The target was a TlpA family disulfide reductase from Ottowia, a thioredoxin-like protein. Its site combined the region around a cysteine pair with neighboring loops and a strand.

Target sequence: MNAAPRSVLRRQLCLAAPALLAAGALAGCSRQRAPYSTFTLLDGSAFYSSAFAGSVALVNFWATSCPYCMNEAPQLAALYQHYRPHGLRAVAVAMSYDRAESLNRFMQTRQPPYPVAHDRDGSLARQWGDVRATPTAFVLDRKGRIARRFVGSQLHEVSRLIGKLLSEG

Starting minibinder, 85 residues: DKVEEAAEAAYLYMETGDADYLMKFLEIASEFSEEELEEFQELFNEEYGEEDGFRVKIYKKDNFYHFFFYENGDEPVNRQTIEKQ

Every structure here was computed, and every verdict on binding came from a prediction about the interface, not a measurement.

In the starting design, the first template, binder strand 3 (N78 to E83) ran along the target and formed backbone hydrogen bonds with target S153 and T134. Binder helix 2 met target R149 and V151, while strand 2 reached target S65, P67 and Y97.

## Step 1: Tryptophan at 79

The first substitution was R to W at position 79, in strand 3. The arginine lay against target Y68 and S153, sharing a backbone hydrogen bond with the latter. The result was a large loss of predicted affinity. No reliable pose emerged, so it is only an inference that the rigid indole crowded the backbone pairing.

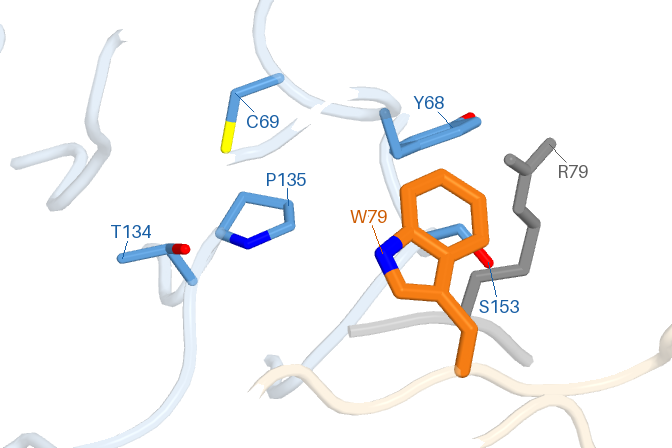
R to W at position 79, overlaid on the template's pose near target Y68, T134 and S153, with the old side chain gray, the new one orange and target residues blue. Only one of the repeated predictions is pictured each time, with dashes for its possible hydrogen bonds; the discussion ignores those that don't recur across predictions.

## Step 2: Tyrosine at 79

The same arginine, beside target Y68 and S153, underwent R to Y at position 79. This substitution was predicted to impair binding severely. Again the binder could not be placed with confidence, suggesting that bulky rings fitted poorly where a flexible chain had served.

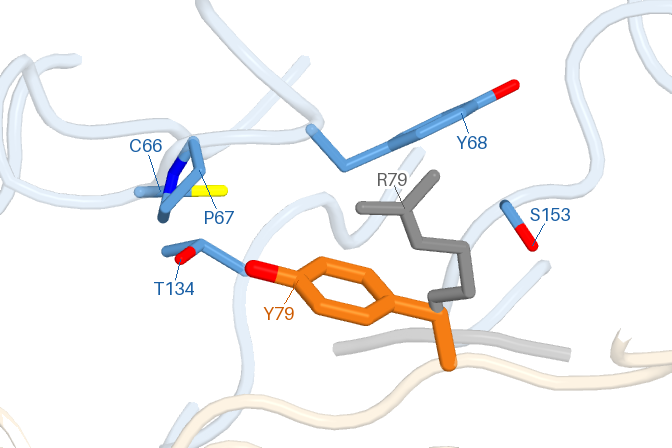
R to Y at position 79, overlaid on the template's pose near target P67, Y68 and S153.

## Step 3: Phenylalanine at 27

In helix 2, E to F at position 27 replaced a glutamate that grazed target R132. For this variant, predicted binding persisted about unchanged, and the template stood. The ring settled against R132 as the pose shifted, but the added contact brought no evident benefit.

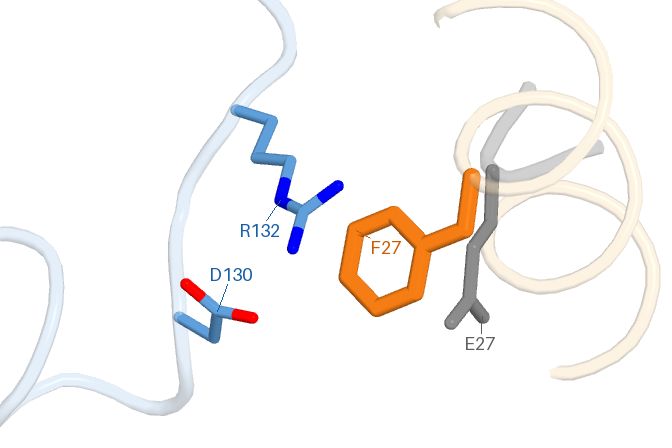
E to F at position 27, with target D130 and R132.

## Step 4: Serine at 79

R to S at position 79 shortened the side chain resting on target Y68 and S153. The modelled association was on par with the template, which was retained. Serine lost that packing but kept the backbone bonds and added a hydrogen bond to S153, while binder N78 leaned onto target Q154. Backbone pairing apparently mattered more here than arginine's length or charge.

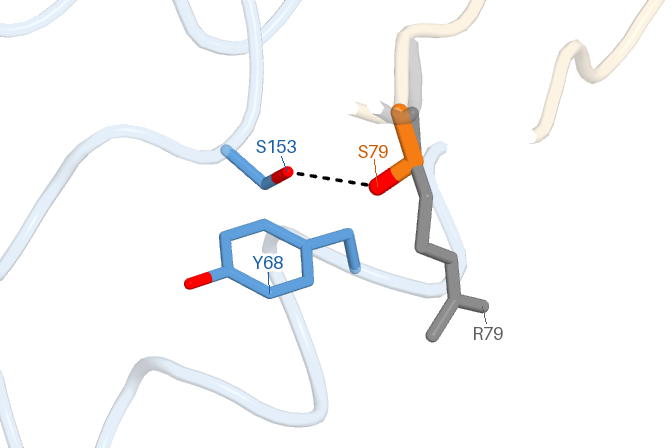
R to S at position 79, with target Y68 and S153.

## Step 5: Aspartate at 19

A to D at position 19 altered a helix 2 residue that only brushed target V151. The variant showed a gain in predicted affinity and became the template. In a shifted pose, the aspartate lay against V151 and hydrogen-bonded to its backbone. A carboxylate can accept a bond from a backbone amide, as a methyl group cannot, which may explain the gain.

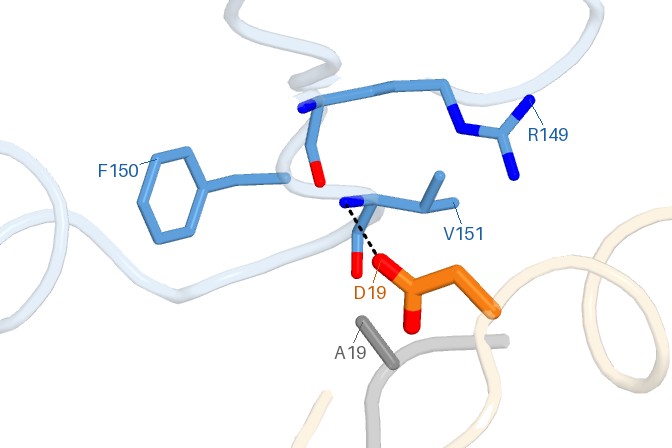
A to D at position 19, with target R149, F150 and V151.

## Step 6: Positions 12, 23 and 80

This step combined L to D at position 12, M to I at position 23 and Q to L at position 80. Binder L12, in helix 1, had no lasting target contact; M23, in helix 2, touched target V151; Q80, in strand 3, touched target A133. Together the substitutions were predicted to improve binding, and all three were carried forward.

Binder L80 spanned target A133 and G152, whereas D12 remained unengaged and I23 merely grazed target R149. Packing against target R132 passed from binder E27 to I82. Leucine plausibly gave two small residues better nonpolar cover, though its contribution was not isolated.

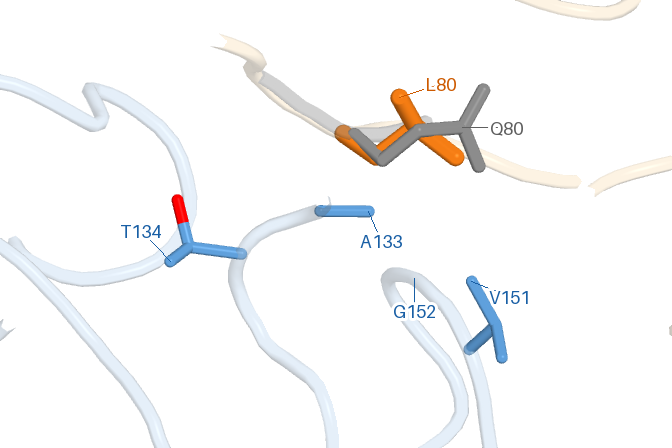
Q to L at position 80, with target A133, T134, V151 and G152.

## Step 7: Positions 78, 83 and 85

Next came N to Q at position 78, E to V at position 83 and Q to Y at position 85. Binder N78 sat on target G152 and hydrogen-bonded to V151, S153 and Q154; binder E83 lay against target Y97, and the terminal Q85 brushed target R132. For this variant, predicted binding deteriorated sharply.

Binder Q78 lost the Q154 bond, V83 still met Y97, and Y85 skimmed it. The pose shifted: binder D19 gained a bond to Q154, but D20 lost its salt bridge to target R149 and I82 left R132. The longer amide may have displaced the binder, although the other substitutions could share the blame.

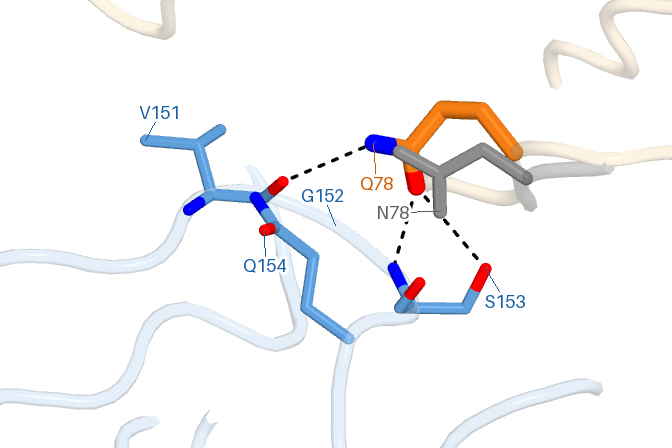
N to Q at position 78, with target V151 to Q154 and the template overlaid on the new pose.

## Step 8: Positions 22, 26 and 27

Helix 2 received L to I at position 22, L to F at position 26 and E to Q at position 27. Binder L22 rested on target V151, L26 grazed target R132 and A133, and E27 grazed R132. The modelled association was strongly disfavored relative to the template.

Binder I22 still met V151, F26 pressed on A133, and Q27 brushed target D130 and R132. The pose moved, and binder I82 lost its R132 contact. Reshaped side chains may have unseated the helix, but the contacts did not clearly explain so large a loss.

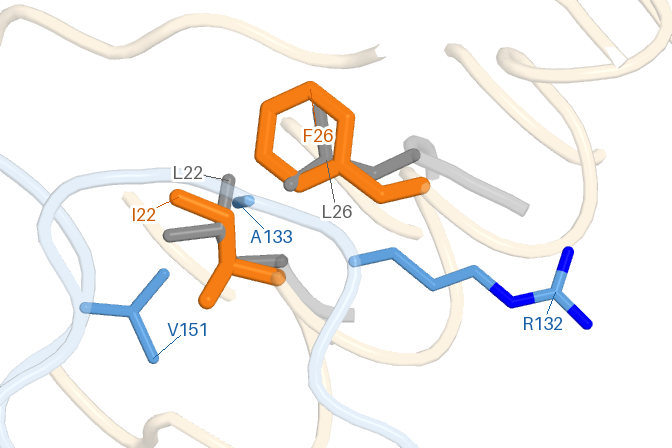
L to F at position 26 and L to I at position 22, with target R132, A133 and V151.

## Step 9: Positions 20, 79 and 81

D to R at position 20 accompanied R to Y at position 79 and T to I at position 81. Binder D20 formed a salt bridge with target R149, R79 met target Y68 and S153, and T81 touched target C66 while pairing with the T134 backbone. Predicted affinity fell steeply, and no dependable pose remained. The tyrosine, already damaging alone, may have sufficed to cause this.

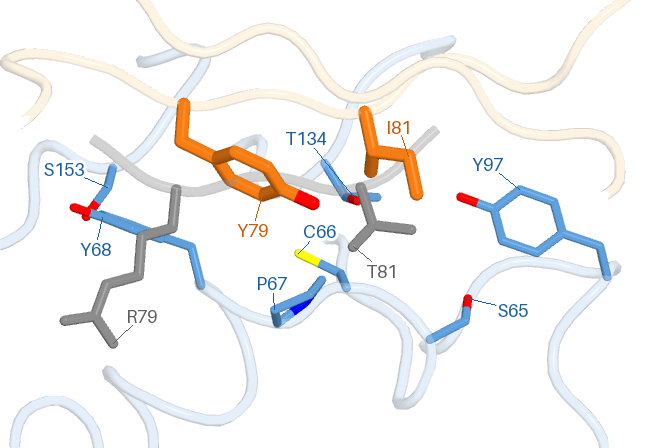
T to I at position 81 and R to Y at position 79, with target C66, Y68, T134 and S153.

## Step 10: Isoleucine at 64

In strand 2, F to I at position 64 removed a ring lying against target S65 and Y97. The substitution was predicted to make little difference to binding and was not kept. Isoleucine only skimmed S65, and some contacts with target S153 lapsed. However, the shifted binder engaged target Y68 through H66 and F68, and target Q154 through the V77 backbone, perhaps in compensation.

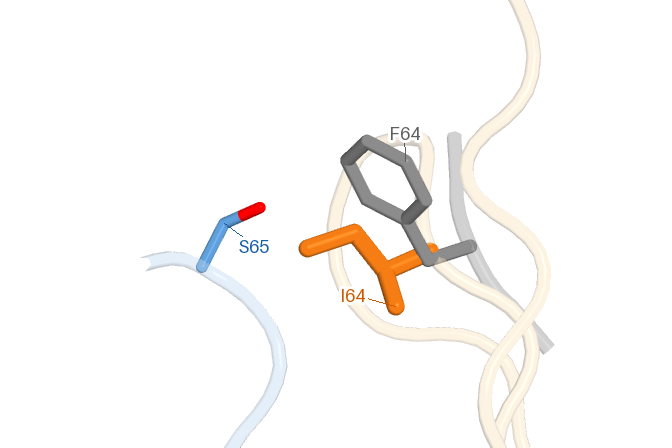
F to I at position 64, with target S65 and the template overlaid on the new pose.

## Step 11: Lysine at 27

E to K at position 27 reversed a charge in glancing contact with target R132. Predicted binding stayed about the same, as did the choice of template. Lysine lay against R132 while binder I82 lost that contact. As in step 3, the side chain's chemistry seemed to matter little.

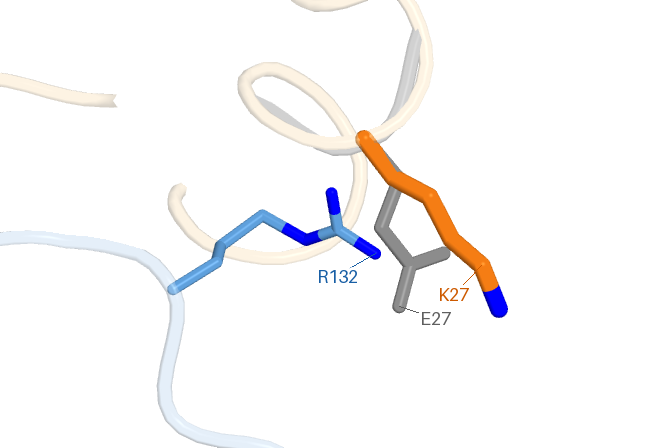
E to K at position 27, with target R132 and the template overlaid on the new pose.

## Step 12: Positions 23, 30 and 78

This variant carried I to D at position 23, S to E at position 30 and N to L at position 78. In helix 2, I23 and S30 lightly touched target R149 and R132, respectively; N78 bonded to target V151, S153 and Q154. The computed association was far less favorable than the template's.

Both new acids formed salt bridges with their neighboring arginines, and in the shifted pose binder D19 left V151 and took over D20's bridge to R149. Binder L78 only grazed target V151 and G152. The new charge pairs probably could not repay the lost asparagine bonds, though that loss was not tested alone.

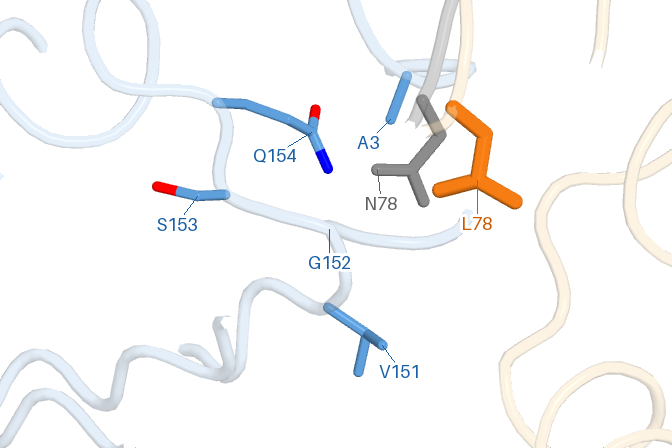
N to L at position 78, with target V151, G152, S153 and Q154.

## Step 13: Serine at 19

D to S at position 19 replaced an aspartate that, in this template, simply rested on target V151. Predicted affinity was near parity, and aspartate stayed. Serine brushed target R149 and V151, and binder I82 lost its packing with target R132. The charge thus seemed dispensable by this stage, with a small polar residue sufficient.

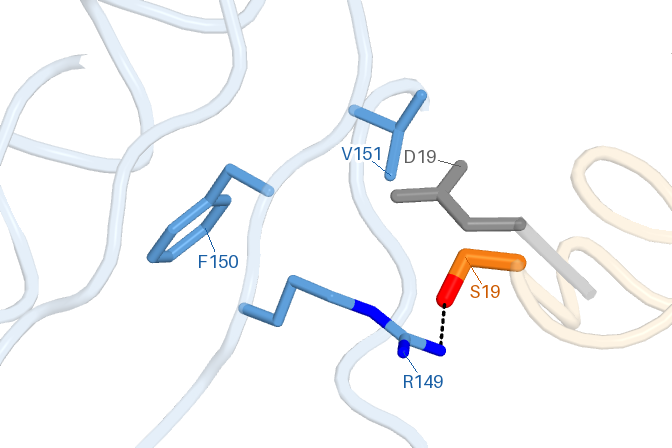
D to S at position 19, with target R149, F150 and V151.

## Step 14: Positions 20, 82 and 83

D to R at position 20 returned, with I to F at position 82 and E to F at position 83. Binder D20 paired with target R149, I82 covered target R132 and A133, and E83 met target Y97. The combination was predicted to impair binding.

The pose shifted and binder R20 disengaged, although D19 bridged to R149 instead. Binder F82 kept R132 but lost A133, and F83 stayed on Y97. Charge repulsion and a poorly fitting ring at 82 were both plausible causes.

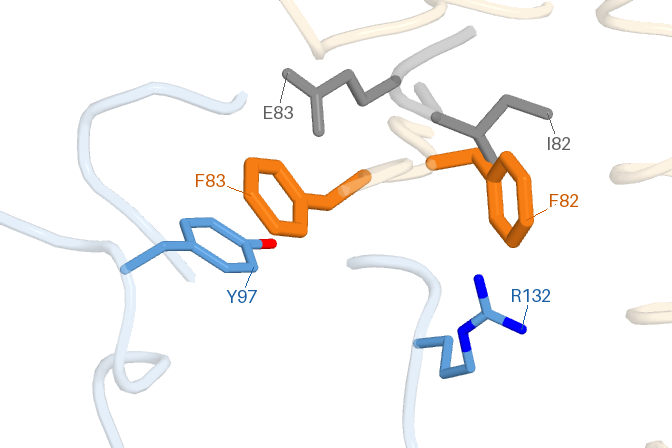
I to F at position 82 and E to F at position 83, with target Y97 and R132 and the template overlaid on the new pose.

## Step 15: Tyrosine at 82

I to Y at position 82 changed only the strand 3 residue covering target R132 and A133. For this variant, predicted binding deteriorated. Tyrosine kept both contacts and added a hydrogen bond to R132, so the contacts did not explain the decline; its bulk may have been awkward.

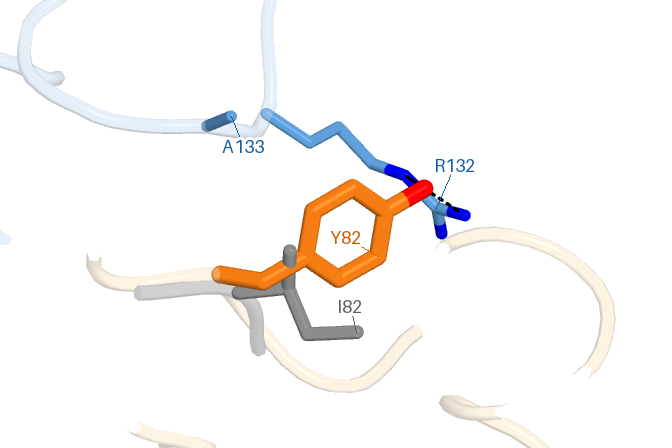
I to Y at position 82, with target R132 and A133 and the template overlaid on the new pose.

## The resulting design

The best design was the template from step 6, carrying D12, D19, I23 and L80. It was predicted to bind far better than the start, with a confidently modelled interface.

Final sequence: DKVEEAAEAAYDYMETGDDDYLIKFLEIASEFSEEELEEFQELFNEEYGEEDGFRVKIYKKDNFYHFFFYENGDEPVNRLTIEKQ

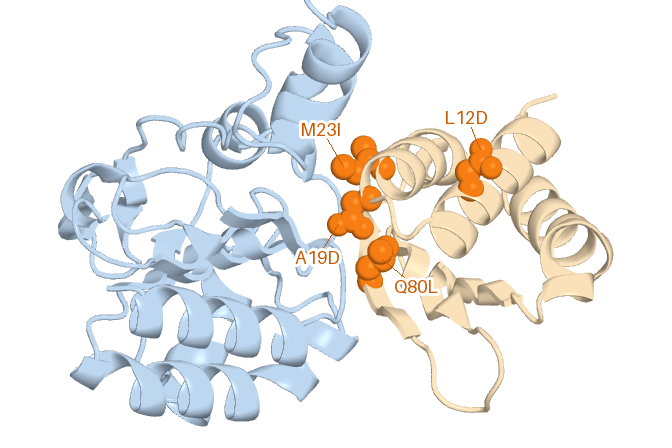
The final complex, with the target pale blue, the binder pale orange and side chains that differ from the start as orange spheres.

The predictions favored a binder whose strand 3 paired with the backbone of target S153 and T134 through positions 79 and 81. Along that strand, the preferred design had a hydrogen-bonding asparagine at 78 and aliphatic residues at 80 and 82 over target A133; either arginine or serine served at 79. In helix 2, it had a small polar residue at 19 and leucine at 22 beside target V151, and an acid at 20 facing target R149. Binder positions 27 and 64 tolerated the changes tried.

The predictions disfavored aromatic rings at binder position 79 most clearly, and at 82 less severely. Replacing N78, reversing the charge at 20 and reshaping 22 and 26 also appeared best avoided, although that evidence, like the support for L80, came only from combined substitutions.